The target is the transcriptional regulatory protein TdiR.

Target sequence: MNGVGAGDRASVCIVDDDASVRKSLANLLRSAGFGTFLFASGGEFLASDEAREAGCALLDLKMPGLGGLEIQRELALLGWGLPVICMSAHWNDDGLVQSMREGAVACLRKPFSEEALLEAIGLALRRR

Starting nanobody, numbered sequentially along the chain: DVQLVESGGGLVQAGGSLRLSCAASGFTFSRTIMYWGRQAPGKGREWVSGINPDGNITAYASSVKGRFTISRDNAKNTLYLQMNNLKPEDTALYYCVKRDIRRPPPSRRPYVEYYWGQGTQVTVSS

Folding the sequences together gives this model.
Amino acid sequence: MNGVGAGDRASVCIVDDDASVRKSLANLLRSAGFGTFLFASGGEFLASDEAREAGCALLDLKMPGLGGLEIQRELALLGWGLPVICMSAHWNDDGLVQSMREGAVACLRKPFSEEALLEAIGLALRRR
Amino acid sequence: DVQLVESGGGLVQAGGSLRLSCAASGFTFSRTIMYWGRQAPGKGREWVSGINPDGNITAYASSVKGRFTISRDNAKNTLYLQMNNLKPEDTALYYCVKRDIRRPPPSRRPYVEYYWGQGTQVTVSS
């Protein structure tokens, strides 16, 4: 059950198959006042009630099964208007360019600073 | 039983066009997100295009955008893919795919999975 209501700080979905990344991002965002919802796979994220209520989603582009691009396409078909920030560890990943072309608000190359992450989330929430 | 029966494949010259159809049964087609997927020789399965239940939201892989058009006729339980300006790299077995949500026992989270038809072959000669 989600407790988000009018005036509450937004919640952020974190979709990344690396448990240490999920934990690190959750700790950072929670300390900044955001609620967080964590998913190890795109399939679980896409079937979740949390994805319908969140202010934005952080999507790792490279995951087993459904990667970040596939998830973006699903979100578009669902019509929820959920803003997406993509993440990748790879400098020359054509997936970052494609993610932006398909409507991601921002793409962050790992490792990224707290400031860069919070700025991207701010941009995403203004689109909500 | 869910059935997805694809048709309309064939041999075509580069630059040509084909229209694929998928006759669907065994589920409420008009409430189901549908997709086309494909598998080229020696490669894994690839998402091609998707369409929401009402037909008013569509999405395409970048390799086919502008050339392929997905559509549906909910009265006929039929999914379509219009393929124009075909290229040799479009050669593949094309599948009709339905979105499904698996709801395991209460101790596990629901998750999205996909049901794939048997496919129809498209071969584009240079």

None of these binders has been made or assayed, and all structures and outcomes are computed predictions.

T58E+R99K+Y111S ranks far lower than the starting design, which is the first parent. In the parent's CDR3, R99 forms a salt bridge with target E74 and Y111 lies against target G43 and E44, while T58 in CDR2 only grazes target L77. Lysine keeps the positive charge but has a shorter reach, and serine offers little surface for packing. Either could matter, but the variant has no reliable pose from which to judge.

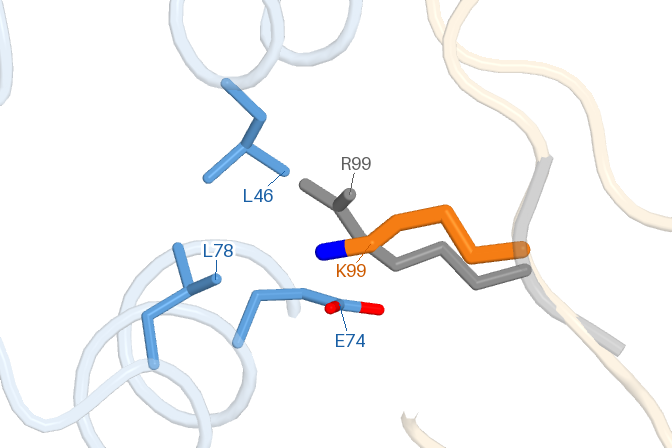
R99K beside target L46, E74 and L78, with the old side chain in gray, the new one in orange and the target in blue. Only one of the repeated predictions is pictured each time, with dashes for its possible hydrogen bonds; the description keeps to bonds found in a majority of the models.

I57G+R109P+Y114K also ranks far lower, and cannot be placed on the target with confidence. The replacements remove the CDR2 side chain that covers target L77, the CDR3 arginine that pairs with target E50 and rests on F39 and E44, and the CDR3 tyrosine that hydrogen-bonds to target E74. Lysine could in principle pair with that glutamate, but the combined losses probably outweigh any such gain.

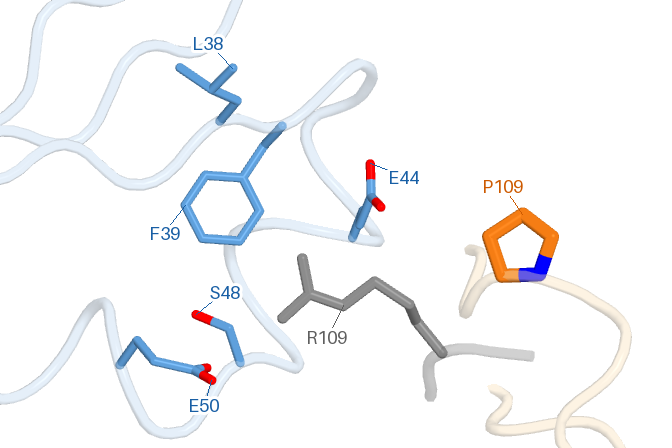
R109P with target L38, F39, E44, S48 and E50.

With Y35L+Y114F, the design ranks far lower. Binder Y35 in CDR1 and Y114 both hydrogen-bond to target E74 in the parent, and Y35 also leans on target L77. Neither leucine nor phenylalanine has a hydroxyl, so the carboxylate may be left short of polar partners. No dependable pose emerges, and the cost cannot be divided between the replacements.

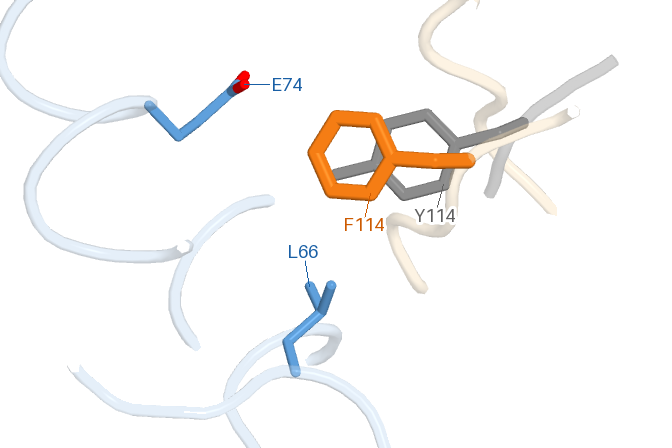
Y114F next to target L66 and E74.

G50A+I101Y+Y114L ranks far below the parent. Binder G50 in CDR2 and I101 in CDR3 have only marginal contact with target L77 and A47, respectively, and larger side chains may crowd them. Leucine at 114 cannot keep the hydrogen bond to target E74, a loss shared with the earlier replacements of Y114. That is a plausible cause, although the variant's pose is uncertain.

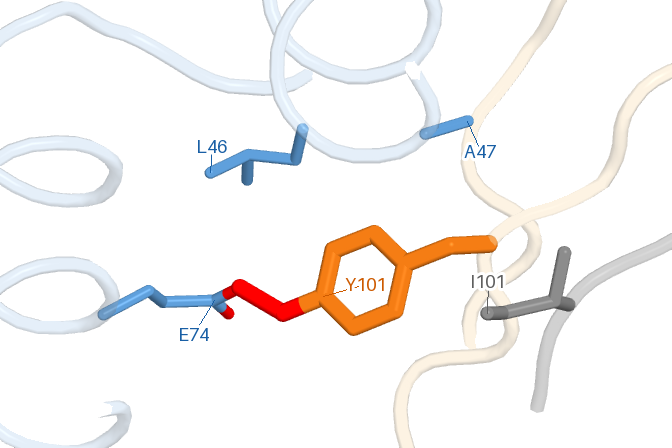
I101Y near target L46, A47 and E74.

The CDR2 variant I51D+I57M ranks far lower. In the parent, I51 only brushes target L77, whereas I57 sits against it. Position 51 usually faces into a nanobody's fold, where a charge could unsettle the loop, and methionine is more flexible than the isoleucine it replaces. Without a trustworthy pose, both explanations are tentative.

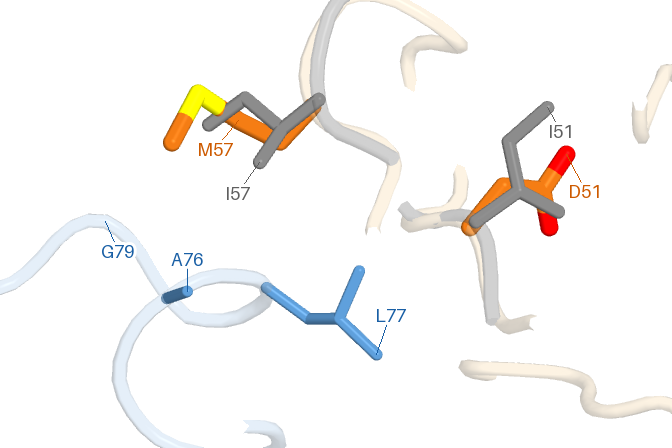
I57M and I51D with target A76, L77 and G79.

R109K+P110Q, in CDR3, ranks far lower as well. R109 lies across target F39 and E44 and forms a salt bridge with E50, whereas K109 pairs with target E44 and gives up the other contacts. Q110 gains packing on target A47 and a hydrogen bond to its backbone, where proline made only light contact. These gains apparently do not make up for the loss of arginine's reach and flat end group, proline's rigidity, or both.

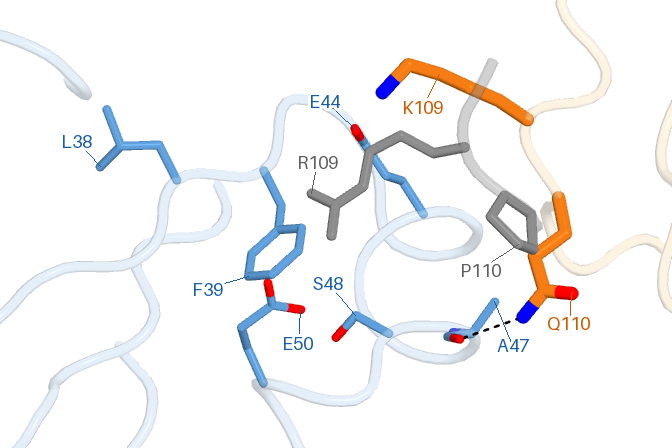
R109K and P110Q with target L38, F39, E44, A47, S48 and E50.

D100Q+P106Y ranks higher and becomes the parent. Neither CDR3 position has a lasting contact with the target before or after the change. Elsewhere, binder R99 gains packing against target E74, while binder Y35 loses its packing there. Removing the negative charge beside R99 may free it to engage the glutamate, or the loop may settle differently without the proline, but the contacts do not establish the cause.

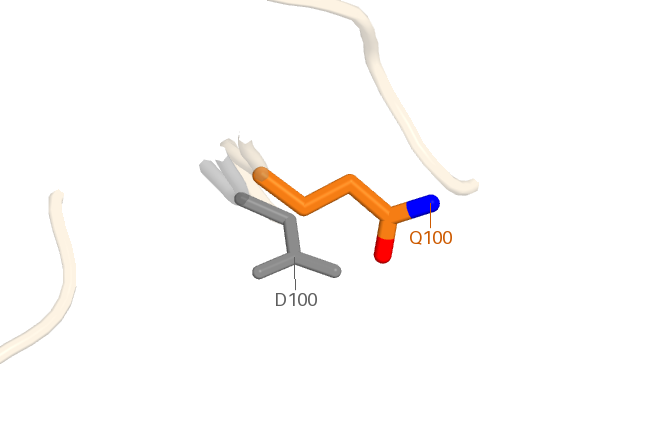
D100Q, with no target residue close enough to draw.

Against this parent, G50V+I51F+Y111R ranks far lower and has no convincing pose. Valine and phenylalanine add bulk at the base of CDR2, where the old residues merely skim target L77, and may distort the strand. Arginine replaces the ring lying on target G43 and E44. Its charge might suit that glutamate, but no benefit shows in this combination.

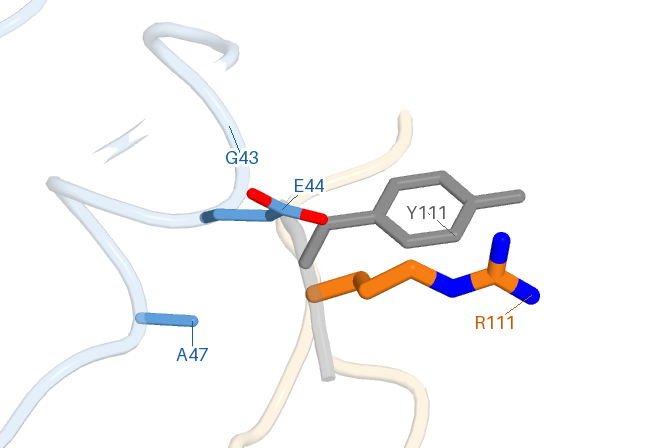
Y111R laid onto the parent's pose, with target G43, E44 and A47.

R99Y+R109K ranks far lower. In the parent, R99 packs and forms a salt bridge with target E74, and also hydrogen-bonds to the backbone of target L46. Tyrosine cannot supply that charge, and lysine at 109 has already failed once to keep the bridge to target E50. The binder's placement is unresolved, but disruption of these charge pairs is a likely explanation.

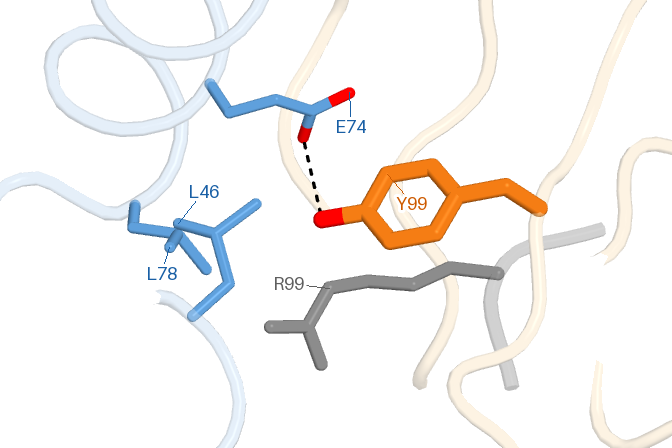
R99Y beside target L46, E74 and L78.

The variant I51S+I57L+R99A also ranks far lower. A99 has no stable contact with the target, so the interactions with target E74 and L46 disappear. L57 only skirts target A76, L77 and G79, where isoleucine packed against L77, and S51 stays as peripheral as I51. Binder Y35 regains packing on target E74, while Y111 loses it on target G43. The missing salt bridge is the most obvious suspect, though it is not tested alone.

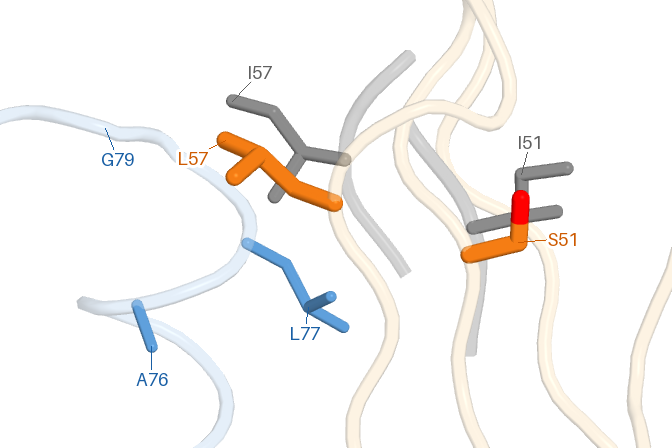
I57L and I51S near target A76, L77 and G79.

Y35K+I57W ranks lower than the parent. K35 forms a salt bridge with target E74 in place of the tyrosine's hydrogen bond, but no longer covers target L77. W57, despite its size, makes only glancing contact with target A76 and L77. Packing on target E74 also shifts from binder R99 to Y114. The new charge pair seems not to compensate for a looser fit around the target's leucine.

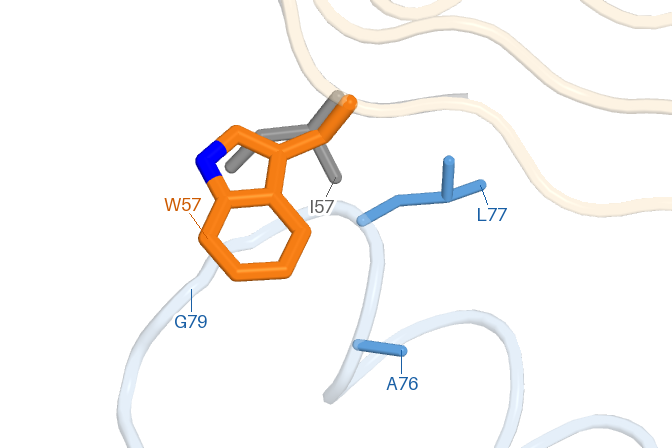
I57W with target A76, L77 and G79.

For N52E+T58D+R109G, the rank is far lower. Binder N52 and T58 lie at the fringe of target L77, and their replacements bring negative charge toward a site already rich in glutamates. Glycine at 109 removes the side chain that reaches target F39, E44 and E50. Repulsion and the loss of that anchor could both contribute, though there is no reliable pose to confirm either.

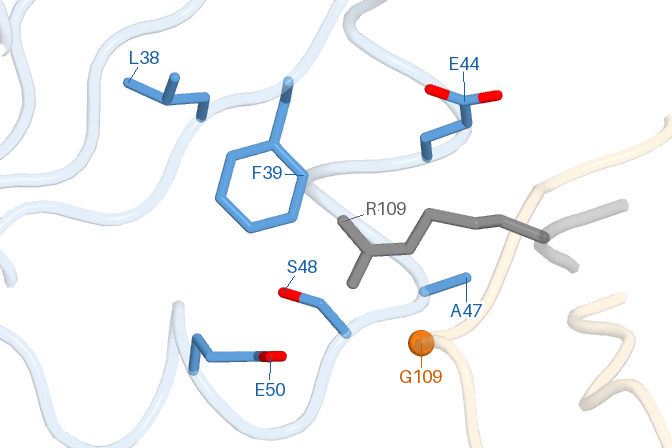
R109G laid onto the parent's pose, with target L38, F39, E44, A47, S48 and E50.

P53W+I57K+Y111V ranks higher and is carried forward as the parent. In CDR2, W53 packs against target L78, where proline had no persistent contact. K57 keeps the contact with target L77 and extends to G79, presumably using the hydrocarbon part of its long side chain. V111 still rests on target G43 and E44, so a ring is not required there. Binder N52 and A59 also gain packing on target L77 and R73, respectively. Fuller coverage of this helix end may explain the improvement, but no single replacement can take the credit.

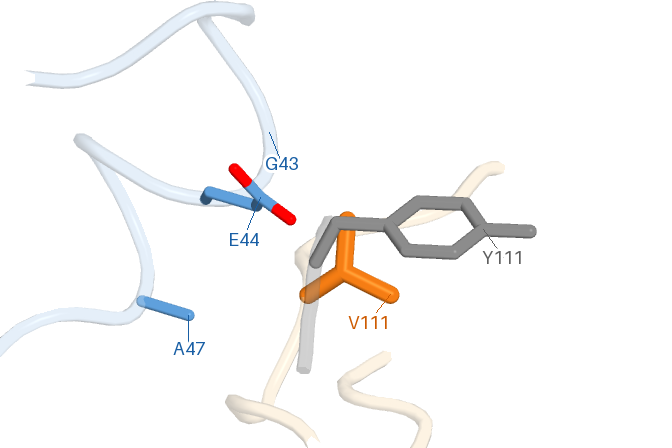
Y111V beside target G43, E44 and A47.

N52Y+Y114R ranks far lower and yields no well-defined complex. In the parent, N52 lies against target L77, and Y114 rests on target L66 while hydrogen-bonding to E74. Arginine could complement the glutamate, but may not reproduce the fit of a rigid ring with a hydroxyl at its tip. This variant alone does not separate that effect from the added bulk at 52.

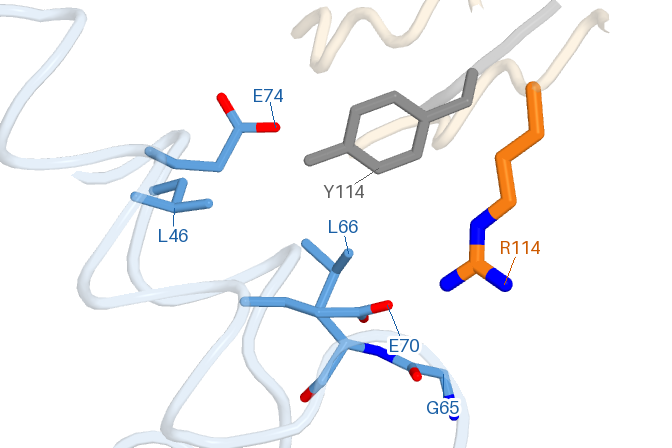
Y114R among target L46, G65, L66, E70 and E74.

Y35V+N52Y ranks about level with the parent, which is retained. V35 loses the tyrosine's contacts with target E74 and L77, and Y52 only brushes target L77 and L78. Binder I33 loses its packing on those leucines, and K57 its packing on L77. New hydrogen bonds involving backbone atoms may offset this, linking binder W47 to target R73, K57 to target L78, and S62 to target E102. Y35 is thus replaceable in this setting, and the tolerance of N52Y points to Y114R as the likelier problem in the previous variant.

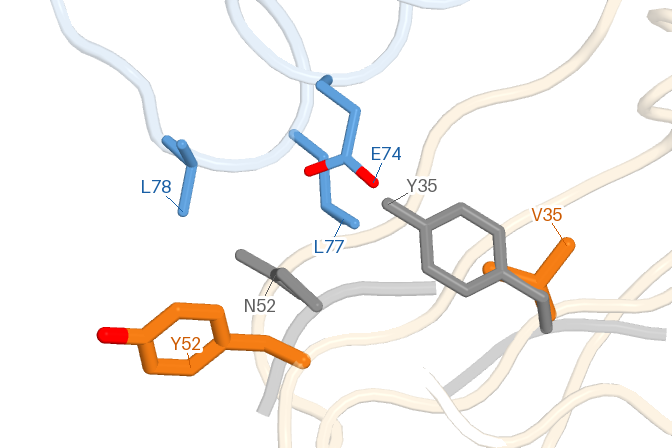
Y35V and N52Y with target E74, L77 and L78.

R31G+R102V ranks higher, making it the new parent. Neither position 31 in CDR1 nor 102 in CDR3 holds a contact with the target in either form. The only interface change is that binder V111 stops packing on target E44, so the contacts do not explain the gain. An indirect effect on loop shape is possible.

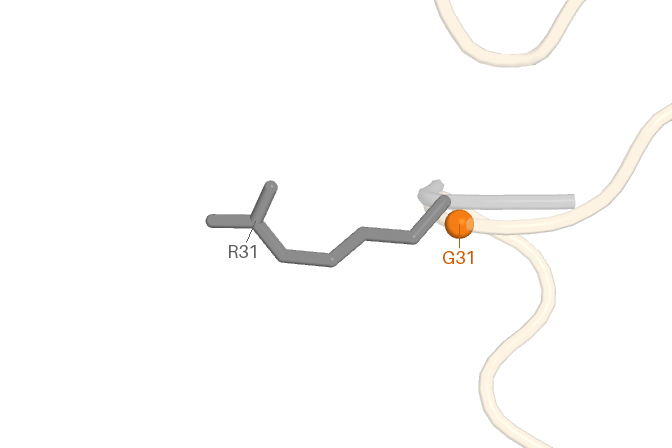
R31G, with no target residue near enough to be shown.

N56S+K57Y+E113D ranks far lower. Binder positions 56 in CDR2 and 113 in CDR3 remain without stable target contacts, and Y57 meets target L77 and G79 as lysine did. The differences appear elsewhere: framework W47 moves its packing from target L66 and E70 to R73, and binder N52 loses its hold on target L77. This suggests a less favorable seating of the nanobody, which cannot be traced to any one replacement.

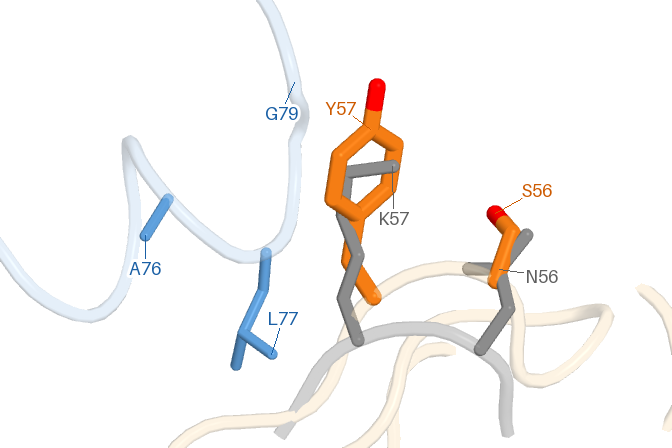
K57Y and N56S near target A76, L77 and G79.

The best design overall carries R31G+P53W+I57K+D100Q+R102V+P106Y+Y111V. It ranks far higher than the start, and its interface is predicted with confidence.

Final sequence: DVQLVESGGGLVQAGGSLRLSCAASGFTFSGTIMYWGRQAPGKGREWVSGINWDGNKTAYASSVKGRFTISRDNAKNTLYLQMNNLKPEDTALYYCVKRQIVRPPYSRRPVVEYYWGQGTQVTVSS

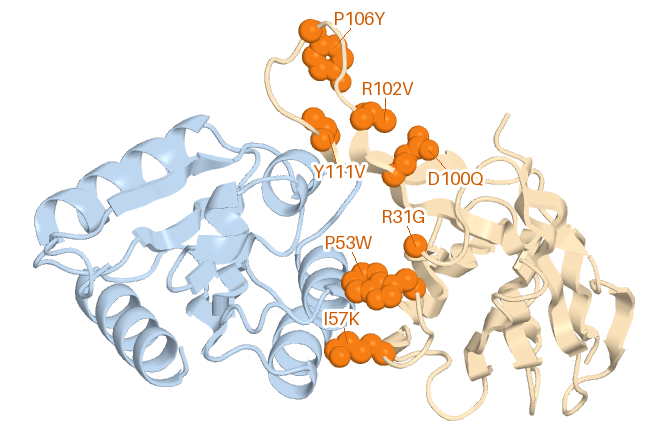
The whole final complex, with the target in pale blue, the binder in pale orange and the side chains that differ from the start as orange spheres.

The predictions favor a binder that gives TdiR's glutamates well-placed polar partners. In CDR3, that means arginine at 99 for target E74, arginine at 109 for target E50, and tyrosine at 114 to hydrogen-bond to target E74 while covering L66. Every variant that replaces one of these ranks far lower, even with a similar side chain, although each also carries other replacements. Binder Y35 also hydrogen-bonds to target E74, but appears dispensable when other contacts compensate. Compact nonpolar side chains suffice at 111 and 112: both valines rest on target G43, and V112 adds a backbone hydrogen bond to it and packing on target L46 and A47.

Around target L77, L78 and G79, the predictions favor close packing, supplied by binder I33, Y35, N52, a large aromatic at 53, lysine at 57 and a small A59, with framework W47 lying on target L66 and E70. They disfavor the tested combinations that put acidic residues into CDR2, enlarge binder G50 or replace I51, and bulk alone at 57 shows no benefit. Loop positions away from the target are also worth varying, since D100Q+P106Y and R31G+R102V each raise the predicted rank without making steady contacts of their own.